# Reshaping a nanobody against a winged helix-turn-helix protein

Our target is a winged helix-turn-helix domain-containing protein from the Bacillus cereus group.

Target sequence: RELHVDSDAYKVYVNKVEVPLTTKEFEILQLLLQNEKKVLTRENILEKIWGYEYAGDTRMIDTHMKNIRKKLDIPYIKTVKGIGYKIDE

Starting nanobody: QVQLVESGGGLVQAGGSLRLSCAASGSDSIIEMMGWYRQAPGKQRELVAAIDSAGYTLYADSVKGRFTLSRDNAKNTVYLQMNSLKPEDTAVYYCNVEDYGEYWGQGTQVTVSS

Predicted starting complex, target first:
């Protein structure tokens, strides 16, 4: 598998090359990997990553997914239209 | 490579207003995420507000309705309009941008007196 995550170091590798992610990008990726094949809604991701004390437009999650996809350039992150995101090989 | 120039902090009476600016330079493209964190003495740094390149915003509940975040994509500049300021808003405010890296400003002091 070309994706390797070092959770203690907050580092991710694709084909053994480190891909620099921001803390939030890493946390979102990790959340998806921990829930592989399950669809997480934009609301679930926002609440889990930023907590209940923050209010915002859930479409900010789409911006983060765009950045993660661009940086990783992998096919595993799937959009489930109208619902959210999942990792599914 | 991204450099941040912050301005707009200072001393203001409770109920007053301040407008913070942060200009990002050294990026060839529109910066995807820009925002502000703050840190009061003895407390952890906390997110105040963030805005993406599409203009979607996120606010801490403690500032929602009083603070407004906006950006000028042509200038890669983010603005925080702070209204109805309270003494508990006193902190050092740090500009934060996220793209292929994460960058922080040097911080600007905001002091709200009662």
């Amino acid at each position: 598998r070309e994706l390797h995550v070092d959770s203690d170091a907050y580092k991710v590798y694709v084909n053994k090359v480190e891909v620099p992610l921001t803390t939030k990008e890493f946390e979102i990726l990790q959340l998806l990997l921990q829930n592989e094949k399950k669809v997480l809604t934009r609301e679930n991701i926002l609440e889990k990553i930023w907590g209940y004390e923050y209010a915002g437009d859930t479409r900010m999650i789409d911006t983060h997914m765009k950045n993660i996809r661009k940086k990783l350039d992998i096919p595993y992150i799937k959009t489930v239209k109208g619902i959210g995101y999942k990792i599914d090989e | 490579q991204v450099q941040l120039v912050e301005s707009g902090g200072g001393l203001v009476q409770a109920g007053g207003s301040l407008r913070l600016s942060c200009a990002a330079s050294g990026s060839d493209s529109i910066i995807e995420m820009m925002g502000w964190y703050r840190q009061a003495p003895g407390k952890q740094r906390e997110l105040v507000a963030a805005i993406d390149s599409a203009g979607y915003t996120l606010y801490a509940d403690s500032v929602k309705g009083r603070f407004t975040l906006s950006r000028d994509n042509a200038k890669n500049t983010v603005y925080l309009q702070m209204n109805s300021l309270k003494p508990e808003d006193t902190a050092v405010y740090y500009c934060n941008v996220e793209d292929y890296g994460e960058y922080w400003g040097q911080g600007t002091q905001v002091t709200v007196s009662s």

Every structure and outcome here is computed, with no assay behind it.

## L58V, Y59K and Y100L

We flag L58V, Y59K and Y100L as predicted to bind more loosely than the starting design. Numbering runs sequentially along each chain, without an antibody scheme.

Leu58, in the binder's CDR2, nestles against target Leu46, Trp50, Tyr54, Ala55 and Met60, a largely hydrophobic patch. With the changes, the nanobody docks differently, and the shorter valine meets target Asp57, Arg59 and Met60. Binder position 59 trades its backbone hydrogen bond with target Ala55 for one to Arg59, while position 100, in CDR3, leaves target Lys70 and Lys71 for Thr23. Losing the hydrophobic anchor may explain the shift. The start remains the current lead.

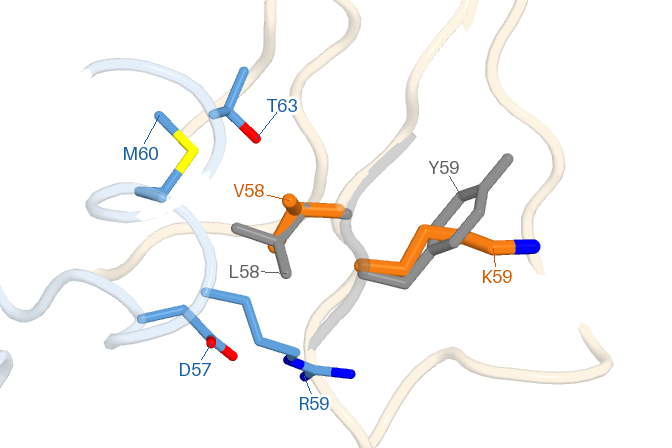
L58V and Y59K near target Asp57, Arg59 and Met60, with the old binder laid onto the new pose (old side chains gray, new orange, target blue). Only one of the repeated predictions is pictured each time, with dashes for its possible hydrogen bonds; only those that persist from model to model count as bonds in the text.

## L58R, Y59F and Y100F

Computed for L58R, Y59F and Y100F: much weaker binding. The complex cannot be placed reliably, so we can reason only from the old contacts. Both phenylalanines merely drop a hydroxyl, whereas arginine brings charge to the hydrophobic patch, making it the likeliest culprit.

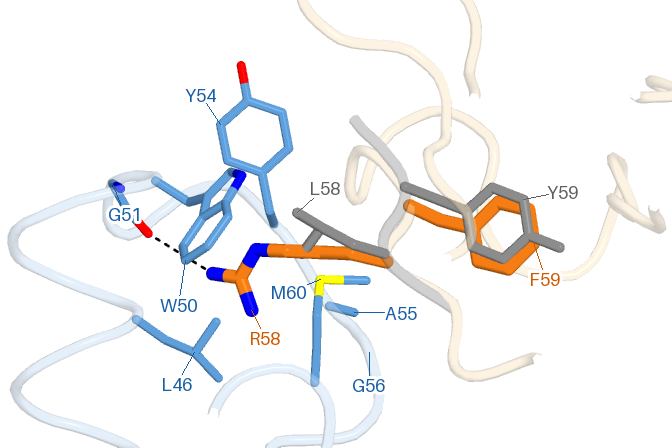
L58R and Y59F with target Leu46, Trp50, Tyr54 and Met60.

## D52G, T57V and Y100R

We evaluate D52G, T57V and Y100R, and the prediction is strongly unfavorable. No dependable pose emerges. In CDR2, glycine removes the Asp52 side chain, which hydrogen-bonds to target Thr63, and valine replaces Thr57, whose backbone pairs with target Asp57. Arg100 would also bring positive charge toward two target lysines.

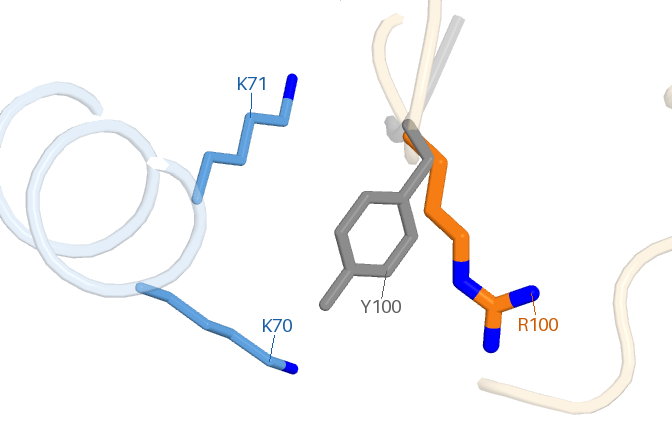
Y100R with target Lys70 and Lys71.

## D52Q and E98L

D52Q and E98L are flagged as far looser than the current lead in the prediction. The docking is unresolved. Glutamine may be too long to reproduce the binder's bond to target Thr63, and leucine cannot replace the hydrogen bond from CDR3's Glu98 to target Thr22.

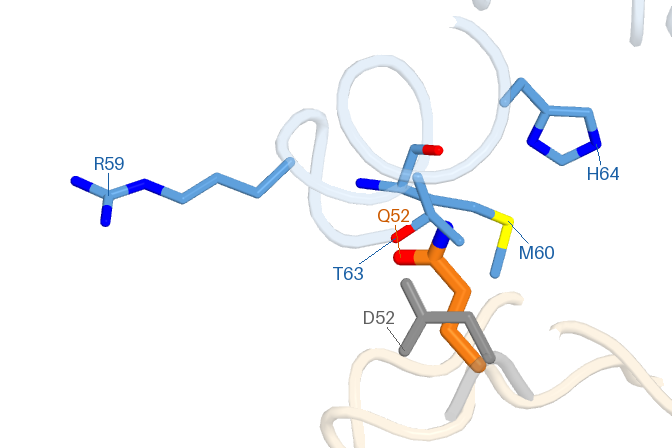
D52Q, laid onto the earlier pose, near target Thr63 and His64.

## Y56R, Y59R and E102D

For Y56R, Y59R and E102D, we compute tighter binding. In CDR2, Arg56 gives up tyrosine's contact with target Met60 but stays against Asp57 and Arg59, hydrogen-bonding to the latter's backbone despite their like charges. The binder's own Arg59 preserves the backbone bond to target Ala55.

In CDR3, Glu102 only grazes the target, while the shorter Asp102 rests against target Thr22 and hydrogen-bonds to both the backbone and side chain of Thr23. Binder Glu98 also gains a bond to target His64. These polar links plausibly help, though we cannot credit any one change. This becomes the current lead.

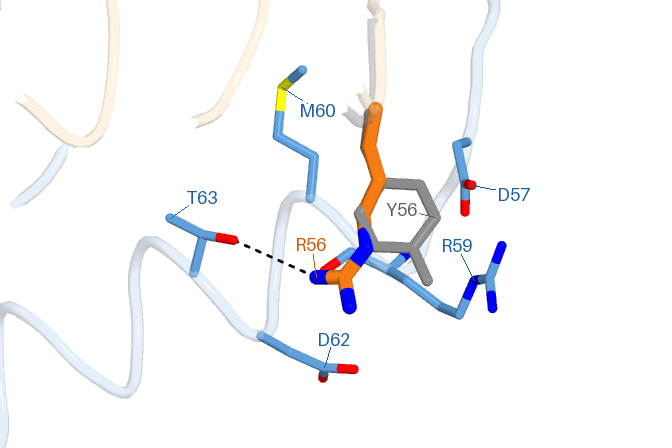
Y56R with target Asp57, Arg59 and Met60.

## R56Y and T57S

The predicted call on R56Y and T57S is unfavorable. Tyrosine regains target Met60 but loses the bond to the backbone of target Arg59. Serine keeps the pairing with target Asp57. Meanwhile, binder Leu58 slips off target Leu46 and Ala55, and binder Met33 off Thr63, suggesting a poorer overall fit.

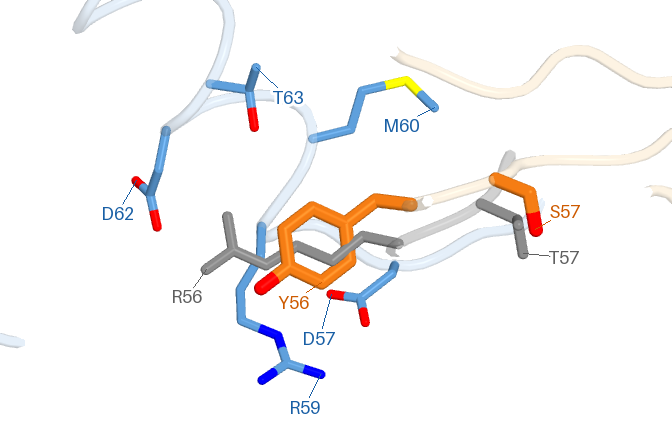
R56Y and T57S with target Asp57, Arg59 and Met60.

## D52N, R56K and L58N

We flag D52N, R56K and L58N as likely, by computation, to bind far more loosely. There is no trustworthy pose to inspect. Lysine keeps its predecessor's charge and Asn52 its predecessor's shape, but Asn58 offers a polar amide to the target's hydrophobic patch, which is probably costly.

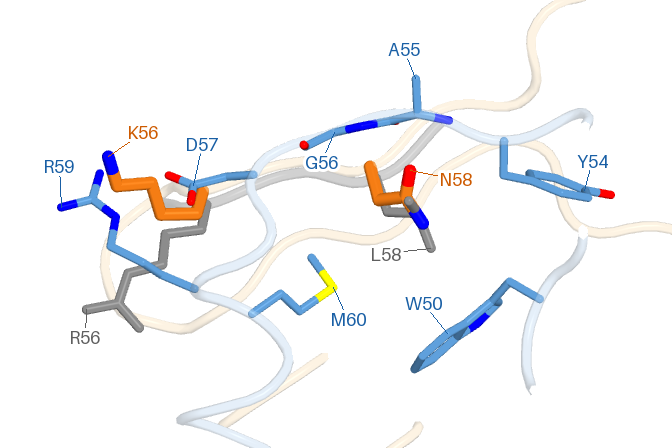
L58N and R56K, laid onto the earlier pose, near target Trp50, Arg59 and Met60.

## R56N, T57Q and E98T

Computed for R56N, T57Q and E98T: a large loss of affinity. The binder's position becomes uncertain. Asparagine lacks arginine's reach along target Asp57 and Arg59, and Thr98 may be too short to bridge target Thr22 and His64. Gln57 could still pair through its backbone, so its role is unclear.

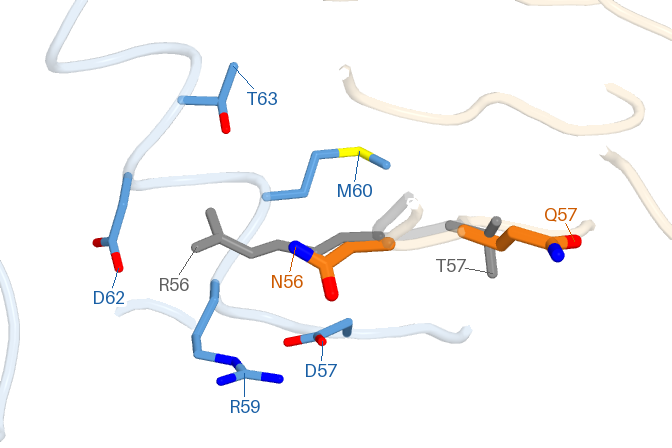
R56N and T57Q, laid onto the earlier pose, near target Asp57 and Arg59.

## E32K, T57R and Y100W

E32K, T57R and Y100W receive a strongly unfavorable prediction, with no settled docking. In the current lead, CDR1's Glu32 forms a salt bridge with target Lys66, which lysine would turn into repulsion. Arg57 adds more positive charge, and tryptophan may crowd target Pro20 and Lys71.

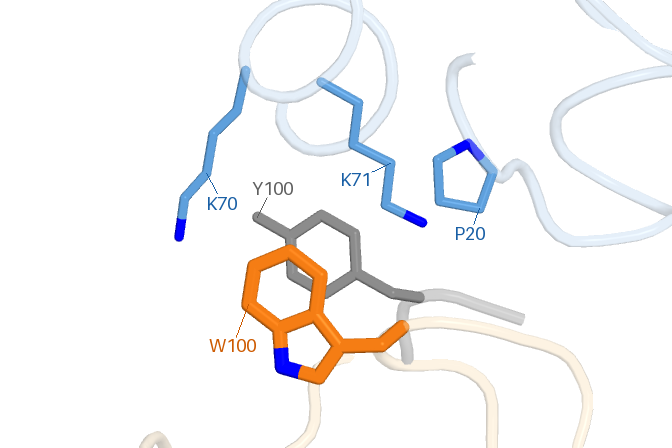
Y100W, laid onto the earlier pose, near target Pro20, Lys70 and Lys71.

## E32D and D52Y

Our flag on E32D and D52Y reads: predicted to be far looser. The arrangement of the partners is unclear. Asp32 keeps the charge but may fall short of target Lys66, while Tyr52 brings a bulky ring where a small acid meets target Thr63.

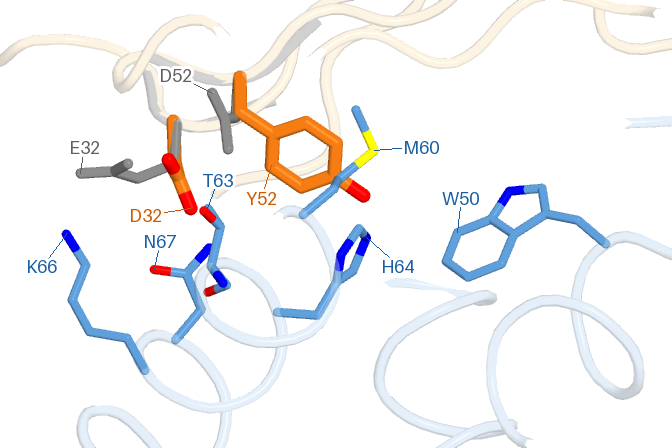
D52Y and E32D, laid onto the earlier pose, near target Thr63 and Lys66.

## Y100H and D102S

For Y100H and D102S, computed binding is much weaker. Histidine leaves target Pro20 and only brushes Lys71. Serine loses both hydrogen bonds to target Thr23 and scarcely reaches Thr22. The bonds from binder Glu98 to target His64 and from binder Asp99 to target Lys71 also go, so CDR3 seems to lose much of its grip.

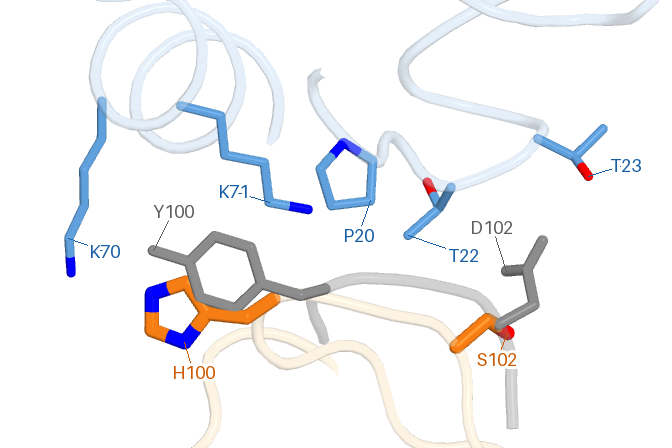
Y100H and D102S with target Pro20, Thr22, Thr23 and Lys71.

## R59Y, Y100V and G101T

We evaluate R59Y, Y100V and G101T, and the prediction is favorable. Binder Tyr59 retains the backbone bond to target Ala55. Val100 stays against target Pro20, and its backbone now hydrogen-bonds to target Lys71. Thr101 only skims the target's Pro20 to Thr22 loop, and binder Glu32 loses contact with target Thr63. The two beta-branched residues may steady CDR3, but the contacts do not settle the cause. We carry all three changes forward.

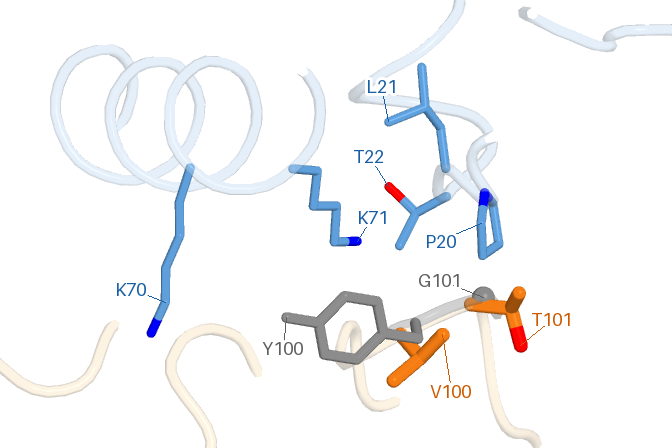
Y100V and G101T with target Pro20, Leu21, Thr22 and Lys71.

## R56I and L58S

We flag R56I and L58S as predicted to bind far more loosely than the current lead. No credible pose remains. Isoleucine cannot match arginine's attraction to target Asp57, and a small, polar serine would leave the patch around target Trp50 poorly covered.

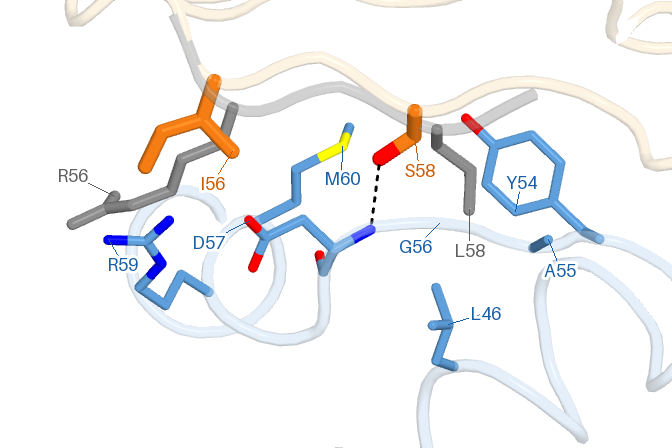
L58S and R56I with target Leu46, Asp57, Arg59 and Met60.

## E32Y, L58A and Y59F

Computed for E32Y, L58A and Y59F: sharply weaker binding, with the docking in doubt. Tyr32 cannot form the salt bridge to target Lys66. Ala58 is nonpolar but probably too small to span target Leu46, Trp50 and Met60. Phe59 should still allow backbone pairing.

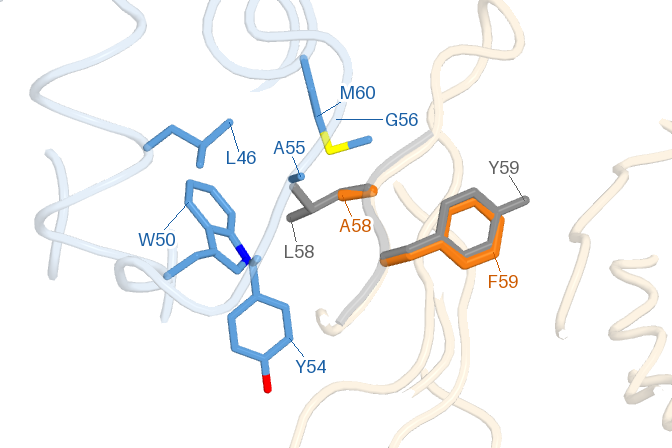
L58A and Y59F, laid onto the earlier pose, near target Leu46, Trp50 and Met60.

## L58Y, Y59H and D102E

The predicted call on L58Y, Y59H and D102E is strongly unfavorable, and the pose is undetermined. Tyrosine may overfill the space leucine occupies. Glu102 restores a residue that hardly reached target Thr23 in the starting design. The old contacts say little about His59.

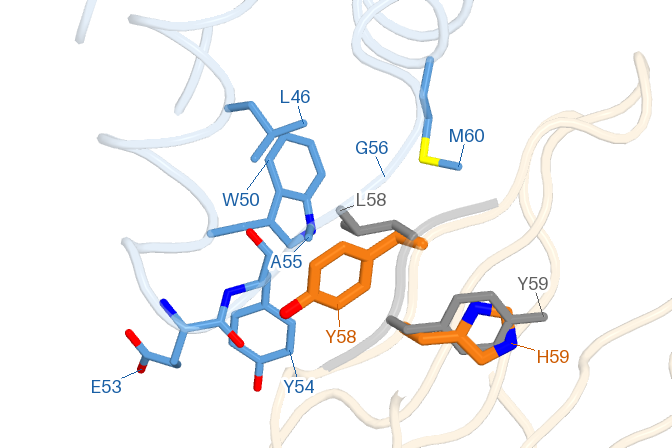
L58Y and Y59H, laid onto the earlier pose, near target Trp50, Ala55 and Met60.

## M33I and Y59M

We flag M33I and Y59M as predicted to bind more tightly than the current lead. In CDR1, Ile33 keeps target Thr63 and His64 but releases Met60, which binder Asp52 now touches. Binder Met59 maintains the backbone bond to target Ala55, while Leu58 trades target Tyr54 and Ala55 for Gly56. The stiffer isoleucine may let the loops settle better, although these exchanges offer no clear explanation. Both changes stay.

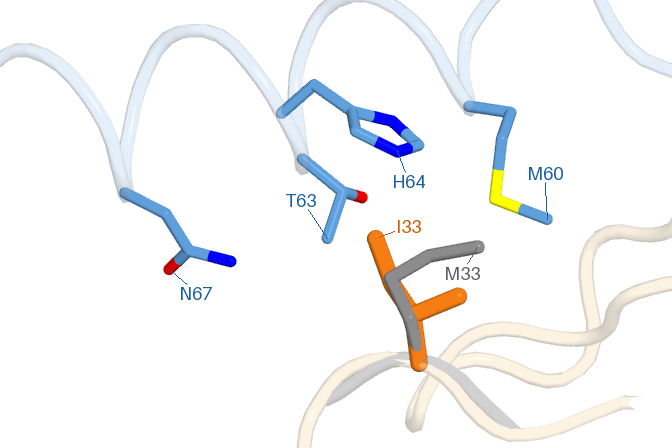
M33I with target Met60, Thr63 and His64.

## The final design

This last lead is our best, with a confidently modelled interface and far better predicted binding than the start. It carries M33I, Y56R, Y59M, Y100V, G101T and E102D.

Final sequence: QVQLVESGGGLVQAGGSLRLSCAASGSDSIIEIMGWYRQAPGKQRELVAAIDSAGRTLMADSVKGRFTLSRDNAKNTVYLQMNSLKPEDTAVYYCNVEDVTDYWGQGTQVTVSS

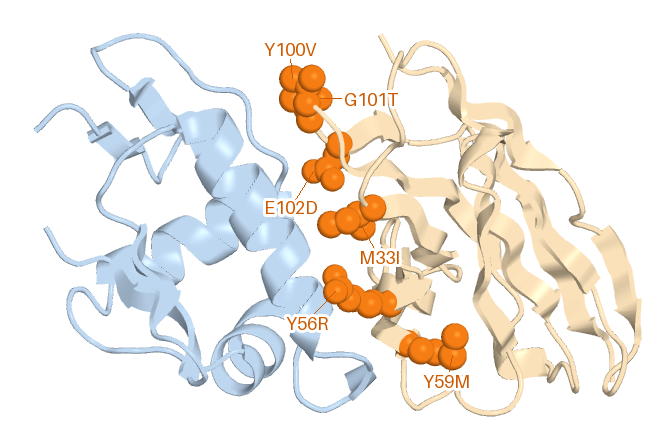
The final complex, target pale blue and binder pale orange, with side chains that differ from the start as orange spheres.

## What this target wants

The predictions favor leucine at binder position 58, against target Leu46, Trp50 and Met60, and a small acid at 52 for target Thr63. Every trial replacing either fares worse, though always alongside other changes.

They favor preserving the backbone bonds from binder positions 57, 59 and 61 to target Asp57, Ala55 and Glu53, with framework Leu47 and Ala60 against target Tyr54. Binder position 59 accepts tyrosine, arginine or methionine, while every improved design has Arg56 and Thr57.

They also favor well-placed acids: binder Glu32 for target Lys66, Glu98 for target Thr22 and His64, and Asp102 for target Thr23. Compact hydrophobic residues suit binder positions 33 and 100, beside target His64 and Pro20 respectively.

On this evidence, avoid charge, polarity or a different size at binder position 58, bulk at 52, and changes to the charge or reach of those acids.